Researcher: An arginine, the first of an adjacent pair on one helix, stands out at this site on the DUF202 domain-containing protein from Luteitalea sp.

The target sequence is: MNRTLLLFWLRRFAIIFVSAGLGLGLVERAQQGSAASYASVVAWSALAAGVAASLATYWAYKRSCALPPRSSDGKS

The starting antibody Fv is: VH: QVQLKQSGPGLVQPGGSLSITCTVSGFSLTDSAVHWVRQSPGKGLEWLGVIDLEGFADYNTPFTSRLSINKDNSKSQVFFKMNSLQSNDTAIYYCARQKNIADSYFDYWGQGTLVTVSA VL: DIQMTQSPVILSVSPGERVSFSCRASQSISNNLHWYQQRTNGSPRLLIKYANQLVSGIPSRFSGSGSGTDFTLSINSVESEDIADYYCQQSNLGAITFGAGTKLELK

Computed backbone of the complex, before any changes:
């Protein structure tokens, strides 16, 4: 895996992990009160972030590969 | 057709700043990364940095304090700025395309911009 | 950083001869090695990606081989238009680095 791909994935993962963790953590606190357990919140947030970052990375890669330049073959 | 066109040659006084604009066509800056590479007699080809499809820049360690790469996706322009130039910064500066996020090779290059740092 | 060592510095051959360019990495880079041609007053031109994959539009007389640390670019029958400098480039997790180049000239 090259540096550009890794950095792109890590940025997406970090953003989604923090966002999902805050959202799911608030839901857990609201549902369980003082009995809230955040281990499951962390696990699901990591899974969601990993899946979403991987899909975003794959789509970015496929989009770049799927868009050939018009007139790139030198015809006119 | 994929093309990268660079602004013309530069003469810079020691301690001065260098600005080069790379105007791209035939592809979108939202899909590809653009790298900067310079070529000098003393050090050959030297990677300087990259700006990725999201606008995040990453720089080679010796240049982190004095190099800035930015872009304007709507104008298809990448901006290279380097400060505190000295005589050993005299080189030909290239912008080059990395087509996609995964494949770090340069399939298209600009024509090069000769930068001379005069005494 | 990964150092890329190219040898020899200059290759002198006659037209039609087979020629090989050597590139060695200071540590394993798997197949993350790419070859470029640069003619006088020109920009680099990508020839081979991932050690052995010929880029579209590049003549079939060019080929690449190797993995890990030792890589070879070959031209099986040199033509006059092949007079240029040839560079290898690695793409690992660190900074991108290039070899110092090998100049191809005709006898």
């Amino acid at each position: 895996m090259n540096r550009t791909l890794l950095l792109f994935w890590l940025r997406r993962f970090a953003i989604i992990f923090v966002s999902a963790g805050l959202g799911l953590g608030l839901v857990e606190r609201a549902q369980q009160g003082s009995a809230a357990s955040y281990a499951s919140v962390v696990a699901w947030s990591a899974l969601a972030a990993g899946v979403a970052a991987s899909l975003a990375t794959y789509w970015a890669y496929k989009r770049s590969c799927a868009l050939p330049p018009r007139s790139s073959d030198g015809k006119s | 057709q994929v093309q990268l066109k660079q602004s013309g040659p530069g003469l810079v006084q020691p301690g001065g700043s260098l600005s080069i604009t790379c105007t791209v066509s035939g592809f979108s800056l939202t899909d590809s990364a653009v790298h900067w590479v310079r070529q000098s007699p003393g050090k050959g080809l030297e990677w300087l940095g990259v700006i990725d499809l999201e606008g995040f820049a990453d720089y080679n360690t010796p240049f982190t304090s004095r190099l800035s790469i930015n872009k304007d996706n709507s104008k298809s322009q990448v901006f290279f700025k380097m400060n505190s130039l000295q005589s050993n910064d005299t080189a030909i500066y290239y912008c080059a395309r990395q087509k996609n996020i995964a494949d770090s090779y340069f399939d298209y290059w600009g024509q090069g911009t000769l930068v001379t740092v005069s005494a | 950083d990964i150092q890329m060592t190219q040898s020899p510095v200059i290759l002198s051959v006659s037209p039609g001869e087979r020629v090989s360019f050597s590139c060695r990495a200071s540590q394993s880079i798997s197949n993350n090695l790419h070859w470029y041609q640069q003619r006088t007053n020109g920009s680099p031109r990508l020839l081979i990606k991932y050690a052995n994959q010929l880029v579209s539009g590049i003549p079939s007389r060019f080929s690449g081989s190797g993995s890990g640390t030792d890589f070879t670019l070959s031209i099986n029958s040199v033509e006059s238009e092949d007079i240029a400098d040839y560079y290898c480039q690695q793409s690992n997790l660190g900074a991108i680095t290039f070899g110092a180049g090998t100049k191809l000239e005709l006898k």

How do they meet?

Modeller: Every structure and binding effect here is computed, not measured. Numbering runs sequentially along each chain; antibody residues are marked heavy or light, and unmarked residues are the target's. That arginine, Arg11, faces heavy CDR-H2 along with Arg3, Phe8 and Arg12. CDR-H3 reaches Asn2, Thr4, Leu5 and Tyr61, CDR-H1 meets Arg63 and Ser64, and light CDR-L3 lies by the target's N-terminus.

Researcher: Is heavy D31Y + light L93F predicted to harm or help the complex?

Modeller: Neither; it is roughly neutral, so the starting design remains the current lead. Heavy Tyr31 rests against Arg63 and Ser64 without the aspartate's salt bridge or backbone hydrogen bond. Light Phe93 keeps Leu6 but loses Asn2 and Arg3. Those lost contacts seem dispensable, or are offset by aromatic packing.

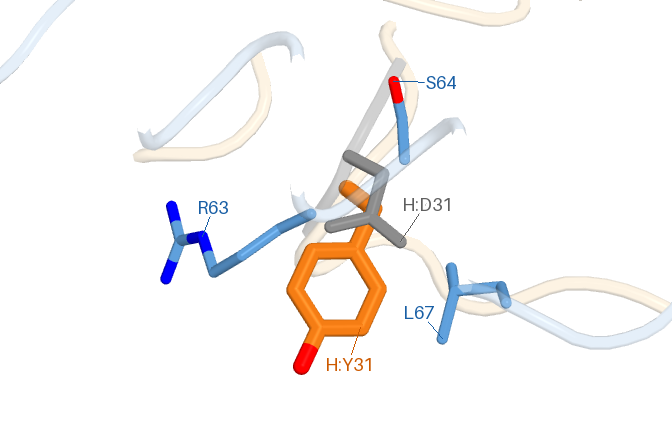
Heavy D31Y beside Arg63, Ser64 and Leu67, with the old side chain gray, the new one orange and target residues blue. Only one of the repeated predictions is pictured each time, with dashes for its possible hydrogen bonds; the discussion ignores those that don't recur across predictions.

Researcher: Assess whether heavy E54D is likely to gain or lose affinity.

Modeller: It is predicted to gain, and becomes the current lead. Both acids in this CDR-H2 position touch Phe8 and form salt bridges with Arg11 and Arg12, so the contacts don't explain the gain. The shorter aspartate may give up less flexibility on binding.

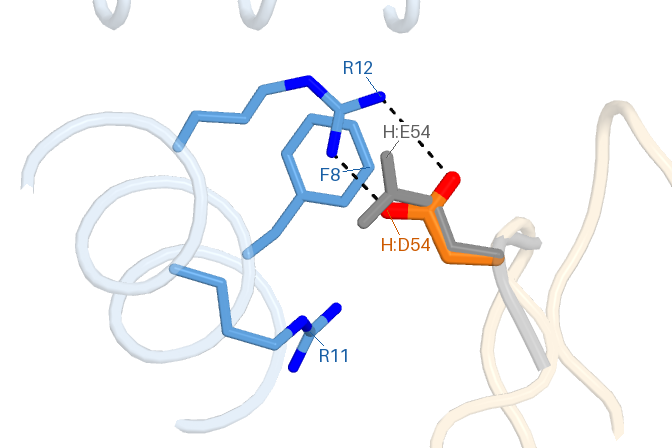
Heavy E54D with Phe8, Arg11 and Arg12.

Researcher: Verdict on heavy N100M?

Modeller: Detrimental in the prediction. Heavy Asn100 in CDR-H3 lies against Tyr61, while the methionine design has no reliable placement. A long, nonpolar side chain may fit this spot poorly.

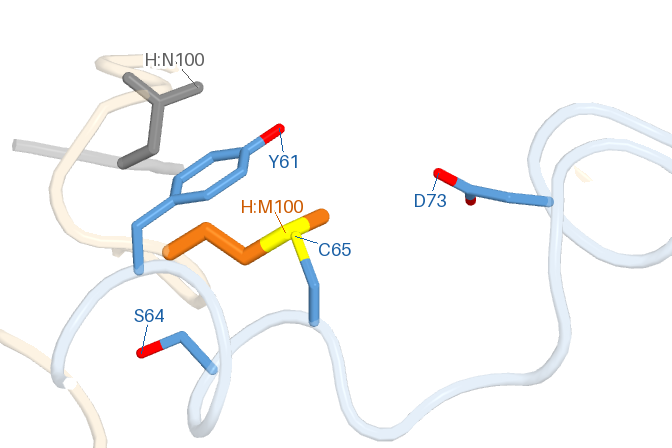
Heavy N100M near Tyr61, Ser64, Cys65 and Asp73.

Researcher: Does heavy D52Q + F56Q harm or help?

Modeller: It is predicted to do great harm. In the current lead, heavy Asp52 pairs with Arg11 while heavy Phe56 leans against it. Glutamines offer neither the charge nor the ring, which may be why the complex becomes uncertain, though the two effects can't be separated.

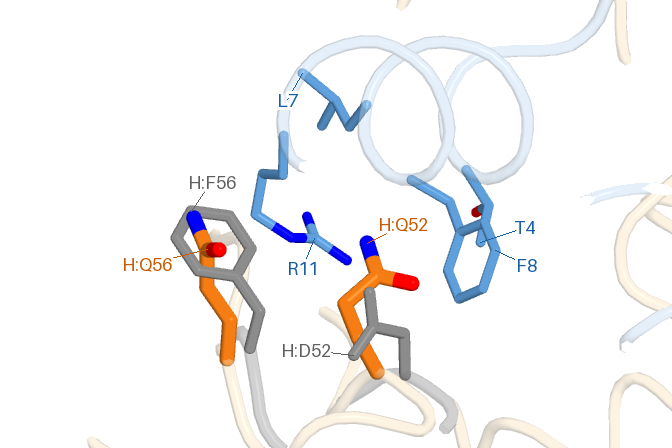
Heavy D52Q + F56Q laid onto the earlier design's pose, with Thr4, Leu7, Phe8 and Arg11.

Researcher: Is light G94L likely to gain or lose affinity?

Modeller: A large loss is expected. Light Gly94 in CDR-L3 only grazes Arg3, and with leucine no dependable pose emerges. That faint contact doesn't explain the drop; a branched aliphatic group may be an awkward neighbour for the arginine.

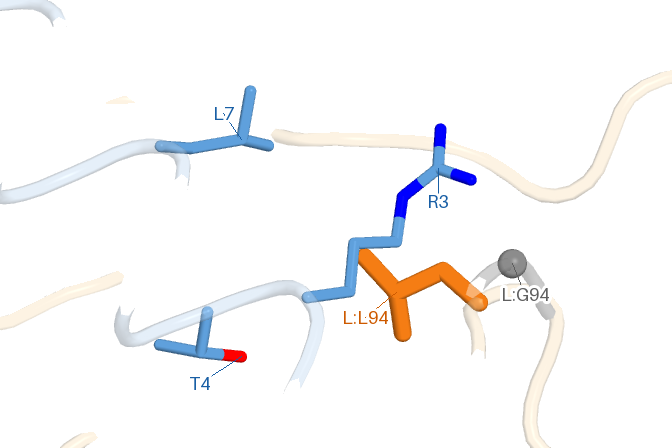
Light G94L superimposed on the earlier design's pose, near Arg3, Thr4 and Leu7.

Researcher: Your verdict on heavy S104D + light N92T?

Modeller: Neutral as modelled, so the current lead stands. Heavy position 104 stays against Asn2, but its hydrogen bond moves from Asn2 to Thr4. Light Thr92 makes a backbone hydrogen bond with Arg3, which the asparagine hardly reaches, and heavy Gln98 bonds to Thr4. The polar contacts shift without evident benefit.

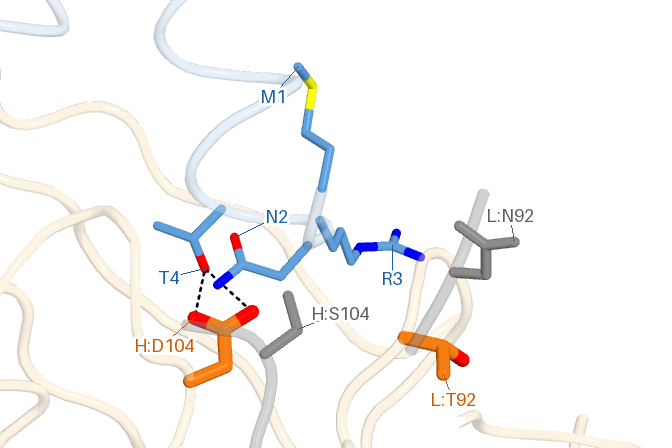
Heavy S104D + light N92T with Met1, Asn2, Arg3 and Thr4.

Researcher: Would heavy D54I + light G94L be harmful or helpful?

Modeller: Very harmful by prediction, with no trustworthy pose. Isoleucine cannot replace the salt bridges from heavy Asp54 to Arg11 and Arg12. But light G94L is very costly by itself, so this says little about heavy position 54.

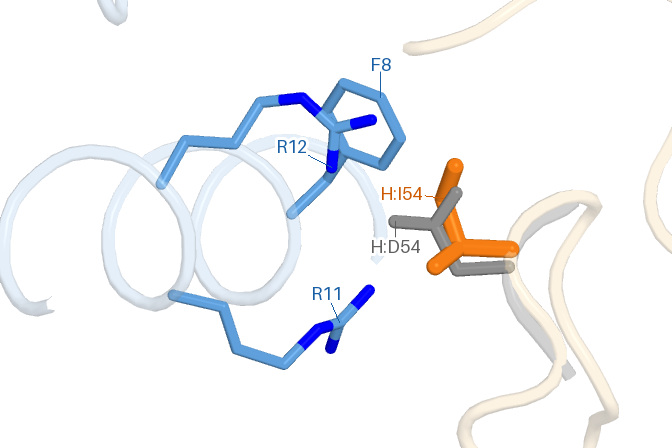
Heavy D54I laid onto the earlier design's pose, with Phe8, Arg11 and Arg12.

Researcher: Assess the affinity of heavy L53F + D58T + Y59R + light N92L.

Modeller: It is likely to fall steeply, and the binding mode is unresolved. The design enlarges heavy Leu53 against Phe8 and removes heavy Asp58, which touches Leu7 and pairs with Arg3. It also adds positive charge to a loop facing arginines. Heavy Tyr59 and light Asn92 have little or no target contact to lose. No single substitution can be blamed.

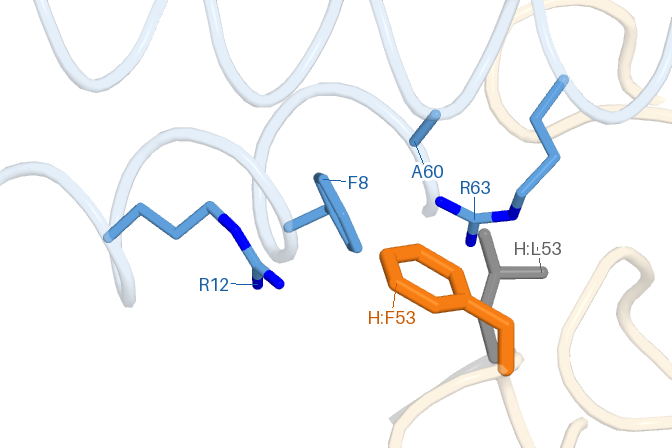
Heavy L53F placed on the earlier design's pose, among Phe8, Arg12, Ala60 and Arg63.

Researcher: Verdict on heavy D58N?

Modeller: Strongly detrimental in the model, which no longer settles on a pose. Asparagine keeps the aspartate's shape but drops its charge, suggesting that the current lead depends on the salt bridge to Arg3.

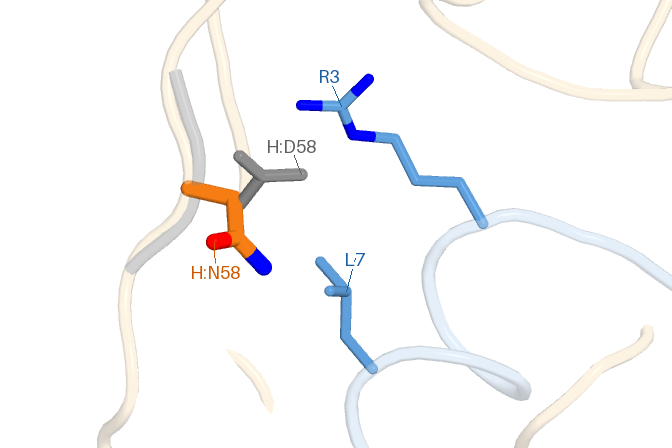
Heavy D58N overlaid on the earlier design's pose, with Arg3 and Leu7.

Researcher: Is heavy D54N + F56P harmful or helpful?

Modeller: Harmful, as predicted, and its placement is uncertain. Asparagine gives up the charge facing Arg11 and Arg12, while proline removes the ring beside Arg11 and constrains the backbone. Either could be responsible.

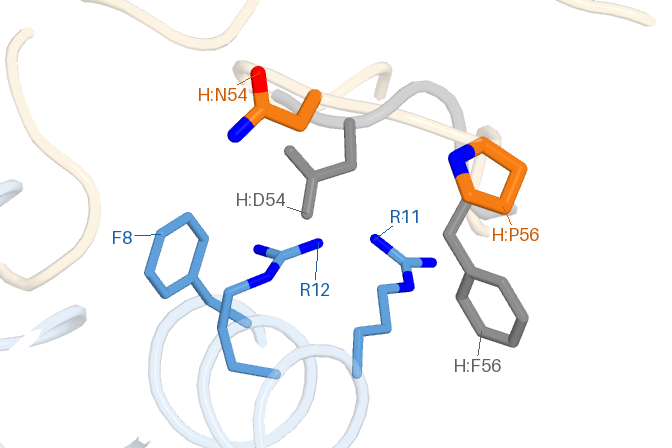
Heavy D54N + F56P with Phe8, Arg11 and Arg12.

Researcher: Should heavy L53F alone gain or lose affinity?

Modeller: It is likely to lose affinity. Heavy Leu53 nestles against Phe8, whereas the phenylalanine design has no clear pose. Leucine's smaller shape probably fits better than a second ring.

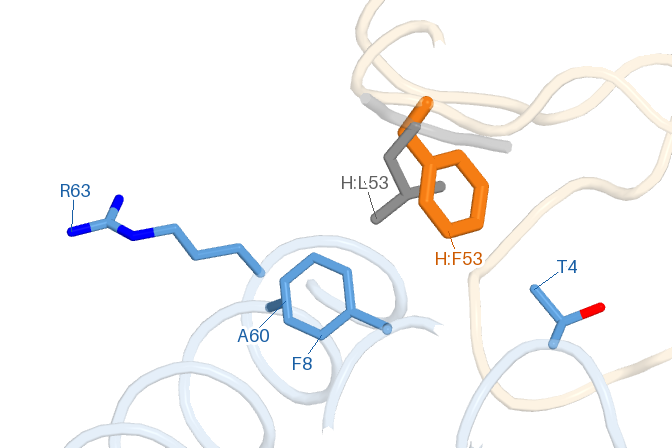
Heavy L53F near Thr4, Phe8, Ala60 and Arg63.

Researcher: What is the verdict on heavy A102Y + S104D?

Modeller: Predicted beneficial, and it becomes the current lead. Heavy Tyr102 keeps the alanine's backbone hydrogen bond to Asn2 and its contact with Tyr61, and reaches further to Leu5 and Thr57. Heavy Asp104 still touches Asn2 but loses the serine's hydrogen bond. A ring spanning both helices is a plausible cause, though it is not tested alone.

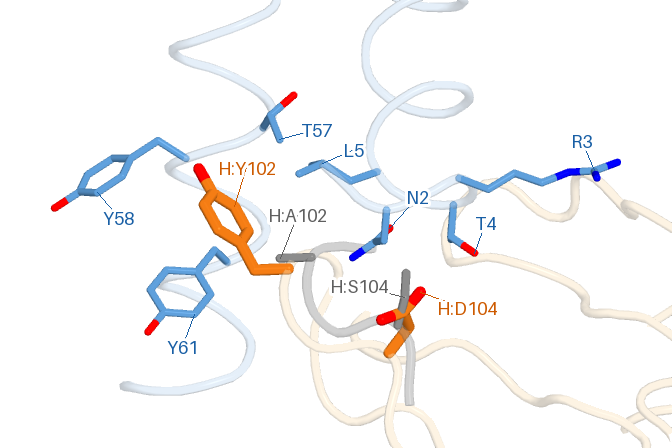
Heavy A102Y + S104D with Asn2, Arg3, Thr4, Leu5, Thr57, Tyr58 and Tyr61.

Researcher: Does heavy S28M + D31L harm or help the complex?

Modeller: It is predicted to help, and is carried forward as the current lead. Heavy Leu31 rests on Arg63 and keeps the backbone hydrogen bond to Ser64, without the salt bridge. Heavy Met28 loses the serine's contacts with Lys75 and Ser76, while light Leu93 picks up Met1. The contacts don't readily explain the gain, but Arg63 apparently needs no acidic partner here.

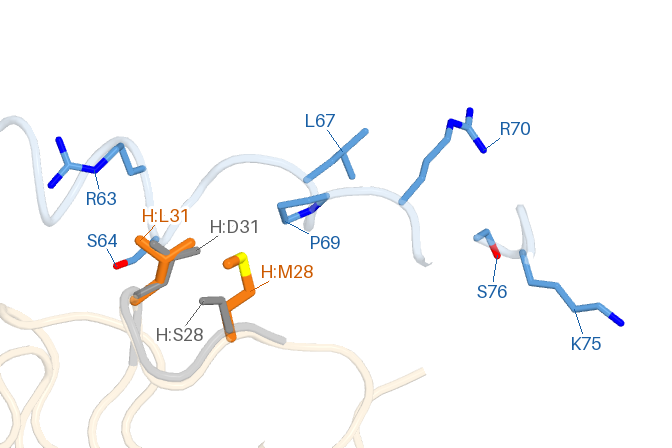
Heavy D31L + S28M with Arg63, Ser64, Leu67, Pro69, Arg70, Lys75 and Ser76.

Researcher: Assess heavy M28S + L53F + K99A + N100S for affinity.

Modeller: A loss is expected. Heavy Phe53 touches Thr4 as well as Phe8, heavy Ser100 keeps Tyr61, and heavy positions 28 and 99 have little contact before or after. Elsewhere, contacts are reshuffled: heavy Ile101, for instance, leaves Thr4 and gains Thr57. The result fits heavy L53F's earlier cost, but the others may contribute.

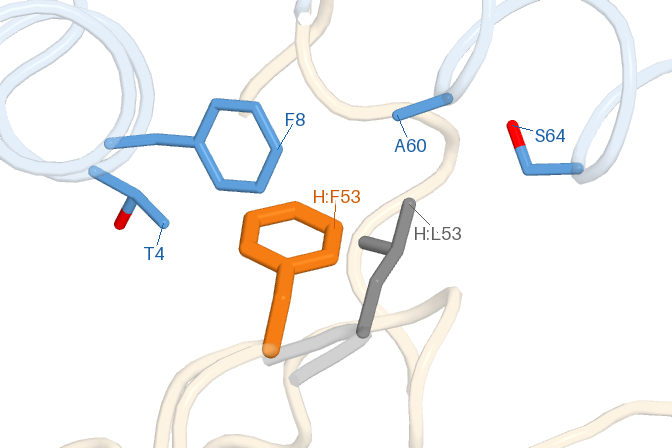
Heavy L53F with Thr4, Phe8, Ala60 and Ser64.

Researcher: Verdict on heavy F56D + D58S + D103S + light L93I?

Modeller: Severely detrimental by prediction, with no convincing pose. It removes the ring against Arg11 and the salt bridge to Arg3, and reshapes light Leu93 against Met1 and Leu6. Heavy Asp103 only brushes Tyr61. The arginine contacts are plausible suspects, but neither is isolated.

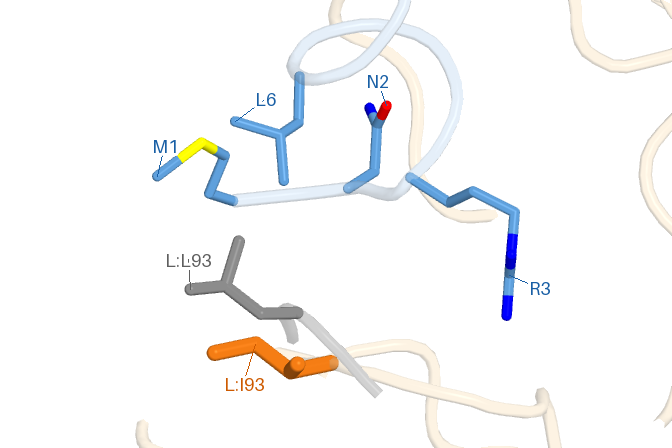
Light L93I beside Met1, Asn2, Arg3 and Leu6.

Researcher: Is heavy D54E + Y102A harmful or helpful?

Modeller: The predicted harm is large. Heavy Glu54 keeps both salt bridges, but heavy Ala102 gives up the tyrosine's contacts with Leu5, Thr57 and Tyr58. New hydrogen bonds from heavy Gln98 and heavy Ile101 don't compensate. Glutamate already trails aspartate in the direct comparison, and the lost ring probably adds to that.

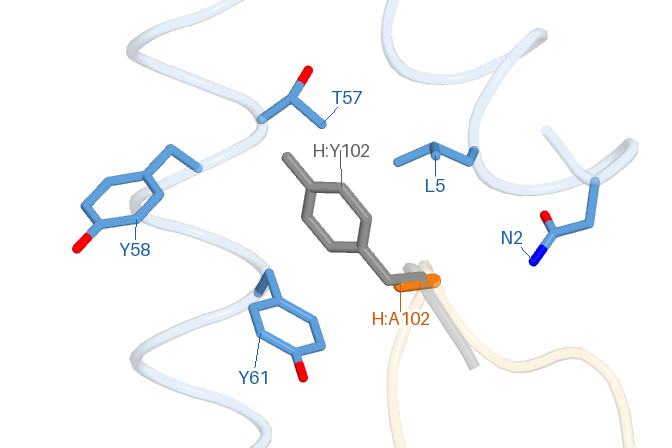
Heavy Y102A with Asn2, Leu5, Thr57, Tyr58 and Tyr61.

Researcher: Is heavy S32H + D58N + light I29V + G94Y likely to gain or lose affinity?

Modeller: It is predicted to gain, and becomes the current lead. Heavy His32 reaches Ser64, where serine has no steady contact. Heavy Asn58 touches Arg3 but loses the salt bridge and Leu7. Light Tyr94 lies against Asn2 and Arg3, and light position 29 stays clear of the target. Heavy Val50 and heavy Asp52 also gain Thr4.

Heavy D58N is very costly alone in an earlier background, so context matters. The tyrosine ring may make up for the lost charge by packing against Arg3, though nothing isolates that. It also suggests that bulk alone is not leucine's problem at light position 94.

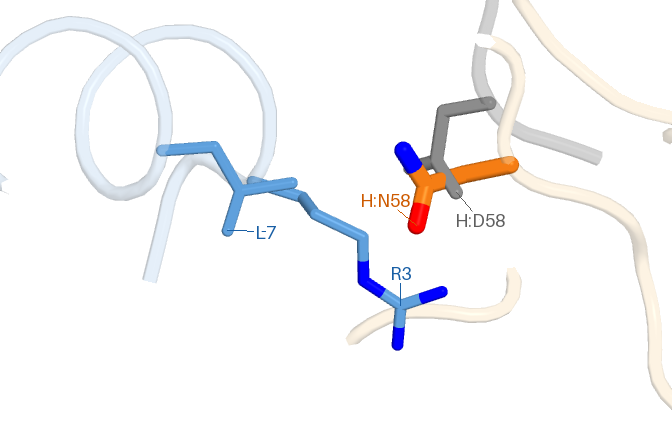
Heavy D58N with Arg3 and Leu7.

Researcher: Which design is best overall?

Modeller: That last one, predicted to bind far better than the start and with a confidently modelled interface. It carries heavy S28M + D31L + S32H + E54D + D58N + A102Y + S104D and light I29V + G94Y.

Its sequence is: VH: QVQLKQSGPGLVQPGGSLSITCTVSGFMLTLHAVHWVRQSPGKGLEWLGVIDLDGFANYNTPFTSRLSINKDNSKSQVFFKMNSLQSNDTAIYYCARQKNIYDDYFDYWGQGTLVTVSA VL: DIQMTQSPVILSVSPGERVSFSCRASQSVSNNLHWYQQRTNGSPRLLIKYANQLVSGIPSRFSGSGSGTDFTLSINSVESEDIADYYCQQSNLYAITFGAGTKLELK

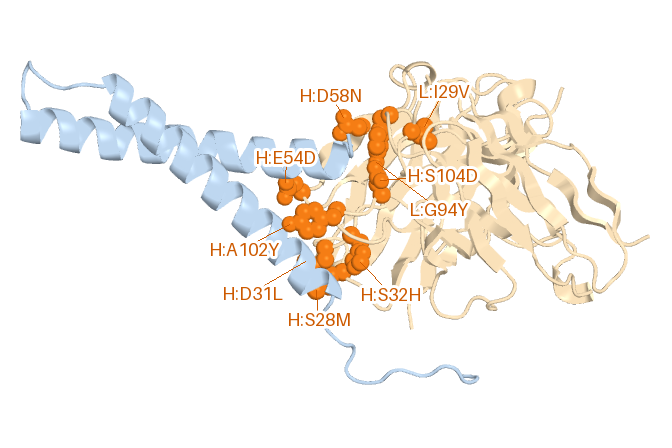
The whole final complex, with the target pale blue, the binder pale orange and side chains that differ from the start as orange spheres.

Researcher: What does this target want from a binder?

Modeller: The predictions favor acids at heavy 52 and 54 facing Arg11 and Arg12, with aspartate over glutamate at 54, and heavy Phe56 alongside Arg11. Phe8 suits leucine at heavy 53. In CDR-H3, they favor heavy Ile101 and heavy Tyr102 spanning Leu5, Thr57 and Tyr61, with a small polar residue at heavy 100. Near Arg63 and Ser64, heavy Leu31 and heavy His32 serve without a salt bridge. Arg3 appears to need either heavy Asp58 or another partner, plausibly light Tyr94.

They disfavor phenylalanine at heavy 53, methionine at heavy 100, leucine at light 94, and stripping charge from CDR-H2 with nothing to replace it.